# Shaping a minibinder for a winged helix-turn-helix regulator

The target is a winged helix-turn-helix transcriptional regulator from a Candidatus Woesearchaeota archaeon.

Target sequence: MIHEIFTKKNIEILMFLSKESVHIRDIADILHISPGKVHSAVQLFKKYKLVTERKKKNLKIIELNNNSLLWKKIKQLLEMEVKK

Starting binder: MSLLIRFIISFSSSDSKVKRKVADITILALLAAEGNKEIREKIYKKLEELQEEKDEEKIKEKFEKFLKKVSKEEGLDFEKFLNFQ

Predicted structure:
Amino acid sequence: MIHEIFTKKNIEILMFLSKESVHIRDIADILHISPGKVHSAVQLFKKYKLVTERKKKNLKIIELNNNSLLWKKIKQLLEMEVKK
Amino acid sequence: MSLLIRFIISFSSSDSKVKRKVADITILALLAAEGNKEIREKIYKKLEELQEEKDEEKIKEKFEKFLKKVSKEEGLDFEKFLNFQ
Repeated sequence: MIHEIFTKKNIEILMFLSKESVHIRDIADILHISPGKVHSAVQLFKKYKLVTERKKKNLKIIELNNNSLLWKKIKQLLEMEVKK
Repeated sequence: MSLLIRFIISFSSSDSKVKRKVADITILALLAAEGNKEIREKIYKKLEELQEEKDEEKIKEKFEKFLKKVSKEEGLDFEKFLNFQ
């Protein structure tokens, strides 16, 4: 269900990814979120096609899918928050 | 993070299935409203009210009535998102 995306940690990860493409380990380290929770969030985001993965050497790079209509709408909802 | 987003997260993280369903429907309605500030404000006030309600049947009834009312007032079909089953 769509509400699963809206946890504090999941939203923090999405907002960070809106600024940078990173490997999963860096997400955990920078945001101070357990690697297990980051992995679960990334799998959820992939299910909703909010992110894509690519490999660079032995590392997975996670990127927001700017072609996703769902991401564009979520970004708009979150950006209204930032304006305030 | 806005107060509205904080309320949505609170409902989404609740042990109450009814509150989690309220969060799900609220997100769908907000996405369909595409940044309409009047709808956003009405939803914020309703979630603030429902957060204080402990009776799940009352939460469901109040939210359904609210969403039907907003749907008529704004000319948007939010009722299609109602599914508490």

Every structure and outcome here is a computed prediction, not a measurement.

## Helix 2 and its neighbours

Q: Does R20→K + E34→K in the binder raise, lower or preserve predicted binding?

A: It lowers it, so the starting design remains the reference, our best so far. K20 rests against target H3, as the arginine does. K34, however, gives up the glutamate's salt bridge with target K73 and a backbone hydrogen bond to target Q76. Binder D24 also loses a hydrogen bond to target H3. Placing a positive charge near K73 is a plausible cause, though neither change is tested alone.

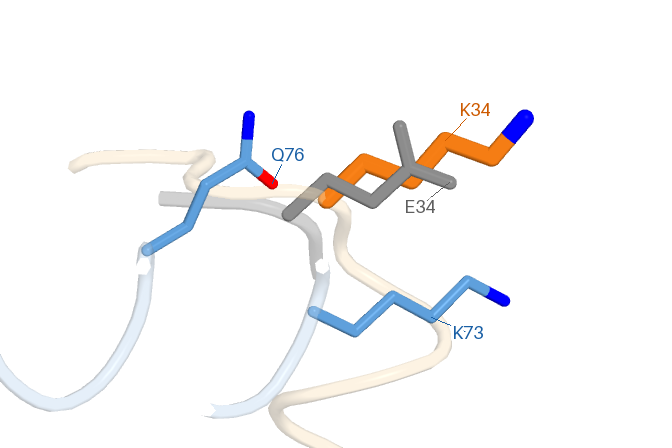
E34→K beside target K73 and Q76, with the old side chain gray, the new one orange and target residues blue. Dashes in these pictures mark polar contacts in a single prediction; the text follows the consensus of the predictions, so the two can differ.

Q: Would A23→D be expected to lose grip on the target?

A: Yes, its predicted grip loosens greatly. The alanine only grazes target H3, and with aspartate there the binder cannot be placed reliably. A larger, charged group may not fit at this spot.

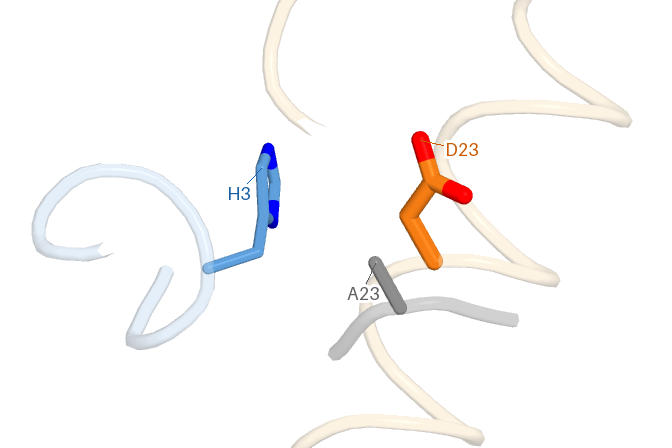
A23→D near target H3, laid onto the reference pose.

Q: Which tag fits R20→D + L31→N: better, worse or tie?

A: Worse, by a wide predicted margin. In the reference, R20 lies against target H3, and L31 against target K73 and I74. The candidate reverses one charge, turns a hydrophobic contact polar and finds no dependable binding position. Either change could be responsible.

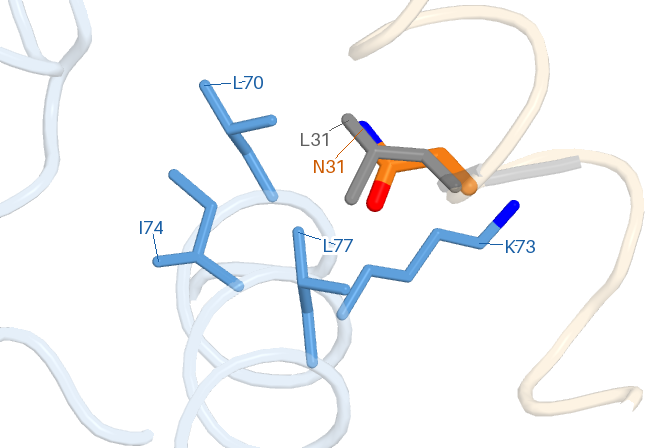
L31→N overlaid on the reference pose, among target L70, K73, I74 and L77.

## The binder's N-terminus and helix 1

Q: Should M1→E + I9→A count as a gain-of-binding candidate?

A: No, it loses predicted binding heavily, and its placement becomes uncertain. Binder M1 merely brushes target I11 and E81, whereas I9 sits against target T7 and K8. Trimming I9 probably removes useful packing, but the new glutamate may also contribute.

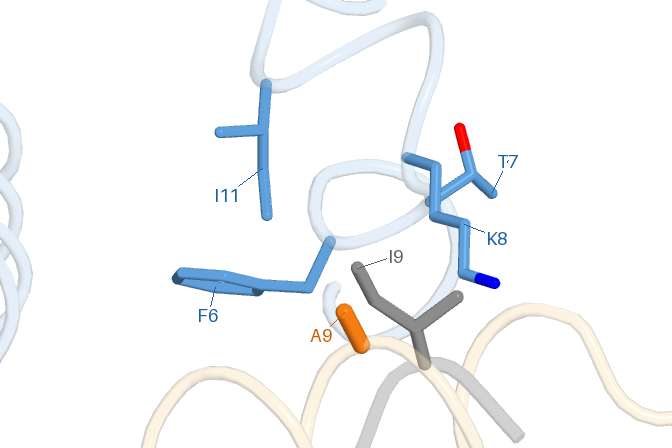
I9→A beside target F6, T7, K8 and I11.

## Facing the target's C-terminal region

Q: Does L31→K raise, lower or preserve predicted binding?

A: It lowers it sharply, leaving no convincing complex. This single change shows that L31, on helix 2, matters in its own right. Leucine suits target I74 and the hydrocarbon stem of target K73, while lysine presumably brings a poorly accommodated charge next to another positive one.

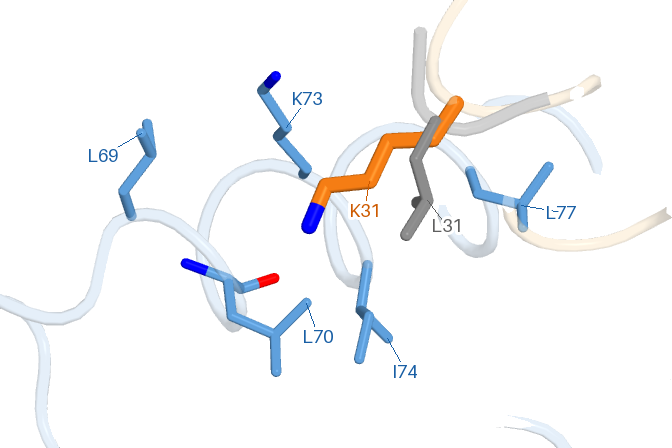
L31→K laid onto the reference pose, near target L70, K73, I74 and L77.

Q: Would R20→T + L31→Q be expected to lose grip?

A: Yes, its modelled grip is far looser, with no reliable arrangement of the chains. Threonine may be too short to reach target H3 as arginine does. Glutamine is neutral but polar, so the result fits a need for hydrophobicity against target K73 and I74, without isolating it.

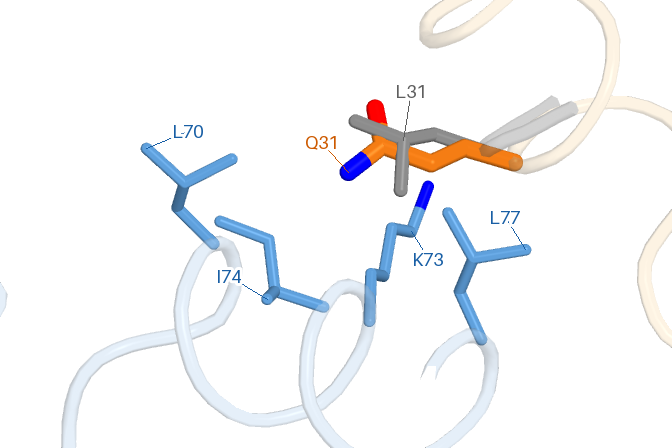
L31→Q overlaid on the reference pose, facing target L70, K73, I74 and L77.

Q: Is R40→A + E48→K better, worse or a tie?

A: Better in the prediction, and both helix 3 changes enter the reference. A40 keeps the contact with target M80, while position 48 has no stable target partner before or after. Binder L4 and Y44 now meet target V82. Removing the bulky arginine may let the target's tail settle closer, but credit cannot be divided between the changes.

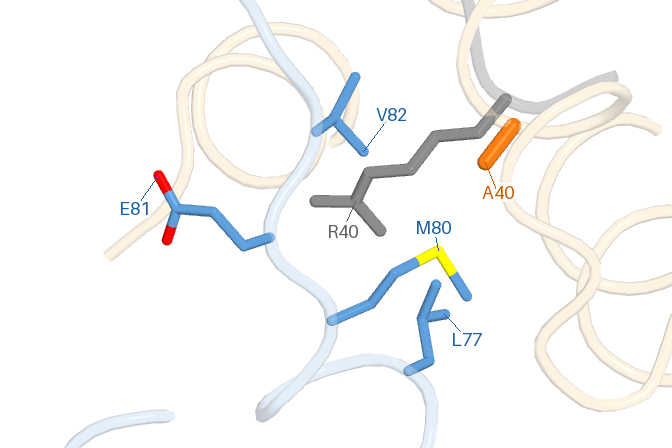
R40→A with target L77, M80, E81 and V82.

## The central face of helices 1 and 2

Q: Should S12→D + I27→L count as a gain-of-binding candidate?

A: No, predicted binding falls steeply, and no trustworthy pose emerges. In the reference, S12 hydrogen-bonds to the backbone of target H3, and I27 nestles against target I2, H3 and F6. Aspartate lacks serine's hydroxyl donor and leucine branches differently, so either might spoil the fit.

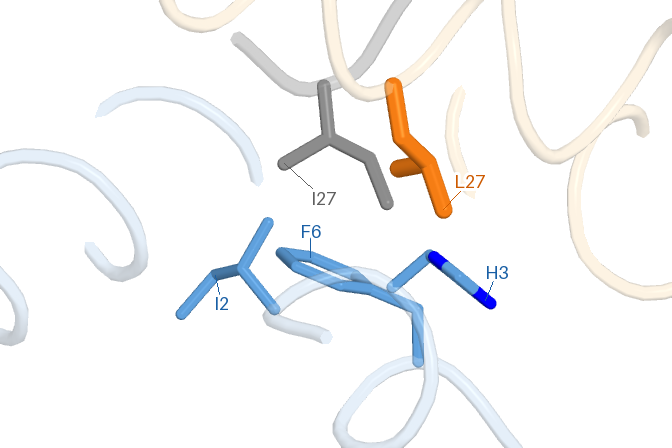
I27→L against target I2, H3 and F6.

Q: Does L30→V raise, lower or preserve predicted binding?

A: It lowers it greatly, although valine still touches target L77. Elsewhere, binder L4 trades target V82 for L77 and binder I5 gains target F6, while binder R20 loses target H3 and binder L31 loses target I74. The shorter, beta-branched side chain seems to shift how the helices sit. Hydrophobicity alone appears insufficient here.

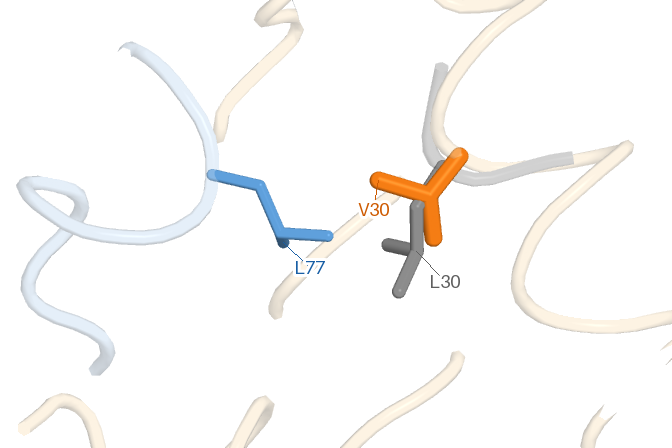
L30→V next to target L77.

Q: Would R20→M + D24→P be expected to lose grip?

A: Yes, its predicted grip weakens severely. M20 no longer holds target H3. P24 touches that histidine but lacks aspartate's hydrogen bonds to the backbone of target I2 and H3. Binder S12 also lets go of H3, and binder positions 21 and 24 lose target M1. Proline may additionally distort helix 2.

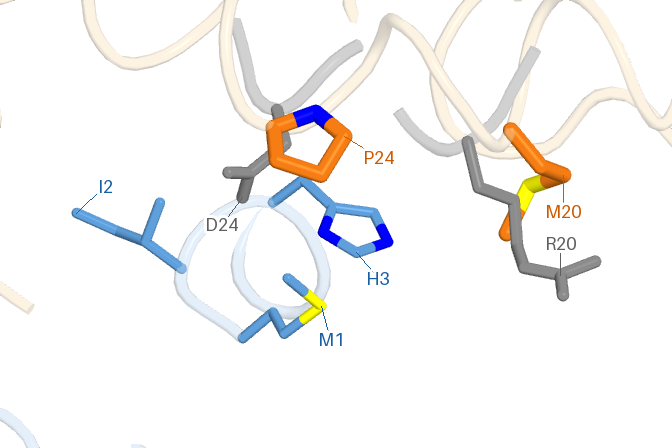
R20→M + D24→P near target M1, I2 and H3.

Q: Which tag fits D24→I + L28→I: better, worse or tie?

A: Worse, as modelled. I24 still contacts target M1 and H3, but its side chain cannot hydrogen-bond to the target's backbone. I28 loses leucine's contact with target I2. Binder S12 and R20 also lose packing against target H3, and binder K21 against target M1. D24 may anchor this whole segment, though the change at 28 clouds that inference.

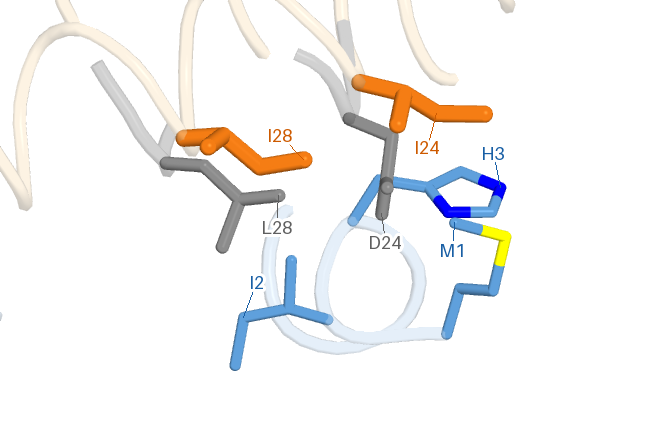
D24→I + L28→I alongside target M1, I2 and H3.

Q: Should I8→F + L31→D count as a gain-of-binding candidate?

A: No, the predicted loss is large, and the binder has no credible docking position. Phenylalanine may crowd target F6, where I8 rests. Aspartate at 31 could in principle pair with target K73, yet any such attraction fails to rescue the candidate, consistent with this site needing a nonpolar side chain.

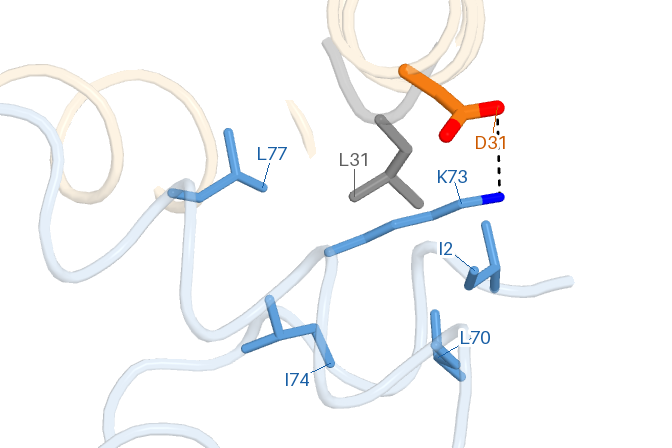
L31→D among target I2, L70, K73, I74 and L77.

Q: Does I27→V raise, lower or preserve predicted binding?

A: It roughly preserves it, and the reference keeps isoleucine. Valine drops the contact with target H3 but retains target I2 and F6, suggesting that these hydrophobic partners matter most at this position.

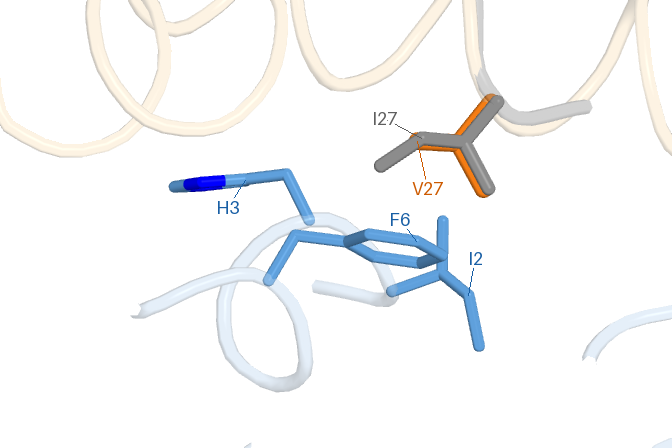
I27→V beside target I2, H3 and F6.

Q: Would L28→K be expected to lose grip?

A: No, its predicted grip tightens, and K28 joins the reference. Lysine leans on target I2, as leucine does, while binder M1 loses contact with target I11. The contacts do not explain the gain. Perhaps lysine's hydrocarbon stem supplies the packing while its charged tip stays in water.

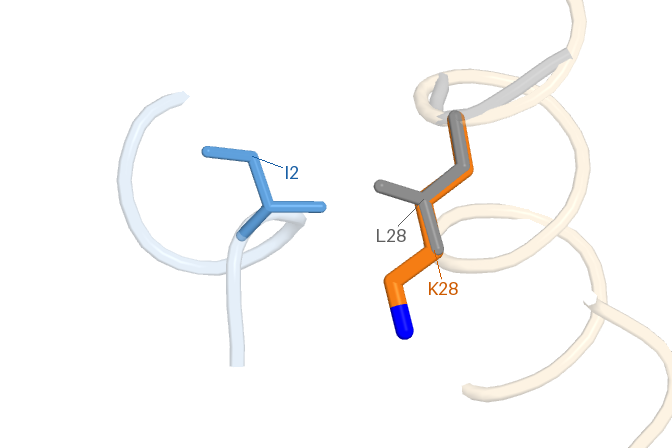
L28→K next to target I2.

## Along helix 1

Q: Is I9→A on its own better, worse or a tie?

A: Worse, by prediction, so I9 stays. Isoleucine presses against target T7 and K8, whereas alanine only skims them and nearby F6 and I11. Binder M1 regains target I11 without making up the loss. The setback is milder than with M1→E + I9→A, but the reference has changed since then, so the glutamate need not explain the difference.

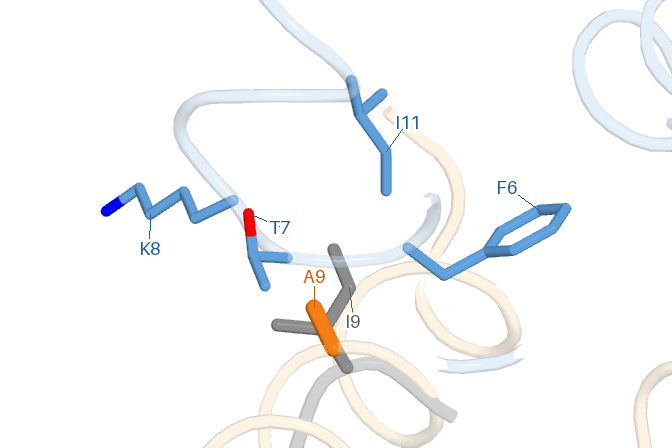
I9→A facing target F6, T7, K8 and I11.

Q: Should F7→K count as a gain-of-binding candidate?

A: Yes, it gains predicted binding and becomes the reference. Neither side chain has a lasting target contact, and the only addition is binder M1 meeting target I11, so the cause is unclear. Lysine may simply suit a position outside the interface better than an aromatic ring does.

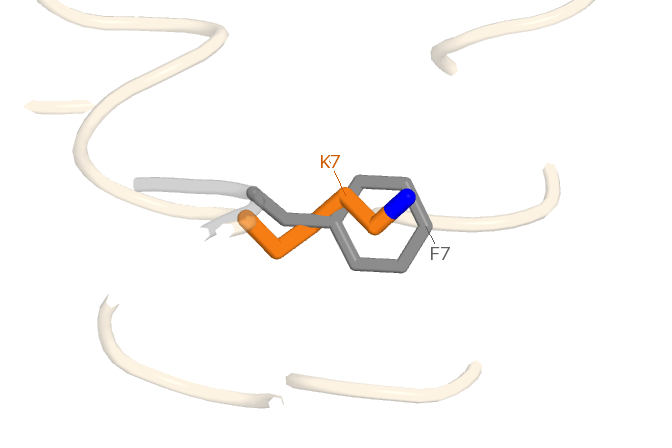
F7→K, with no target residue close enough to be drawn.

## The whole interface

The best design carries F7→K + L28→K + R40→A + E48→K. It is predicted to bind far better than the start, with a confidently modelled interface.

Final binder: MSLLIRKIISFSSSDSKVKRKVADITIKALLAAEGNKEIAEKIYKKLKELQEEKDEEKIKEKFEKFLKKVSKEEGLDFEKFLNFQ

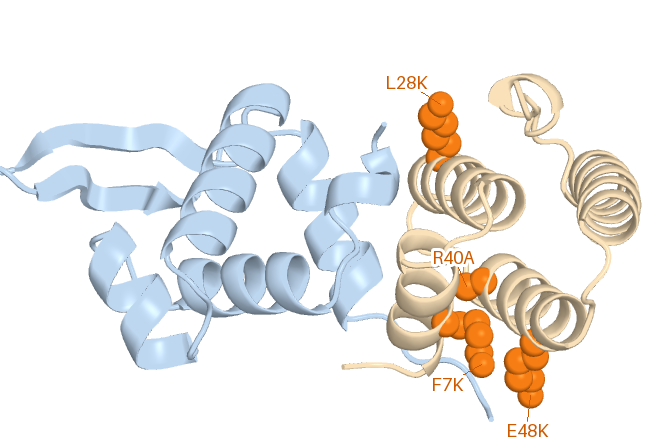
The final complex, with the target pale blue, the binder pale orange and side chains that differ from the start as orange spheres.

Against the target's C-terminal helix, the predictions favor leucines at binder positions 30 and 31, covering target L77, K73 and I74. They disfavor valine at 30 and lysine at 31, and every paired change that makes 31 polar also fares badly.

At the target's N-terminus, they favor keeping binder S12 and D24 for hydrogen bonds to the target's backbone, and R20 against target H3, although none is changed alone. Binder position 23 prefers alanine to aspartate, 27 accepts isoleucine or valine, and 28 does better with lysine than leucine. On helix 1, binder I5, I8 and I9 supply hydrophobic packing, and shrinking I9 is disfavored.

Near the target's tail, the favored combination is binder A40 with K48. In the final model, A40 meets target M80, binder Y44 meets target V82 and K84, and K48 hydrogen-bonds to the backbone of K84. Overall, the predictions favor preserving the hydrophobic core and backbone hydrogen bonds, with new lysines at binder positions 7, 28 and 48 rather than facing target K73.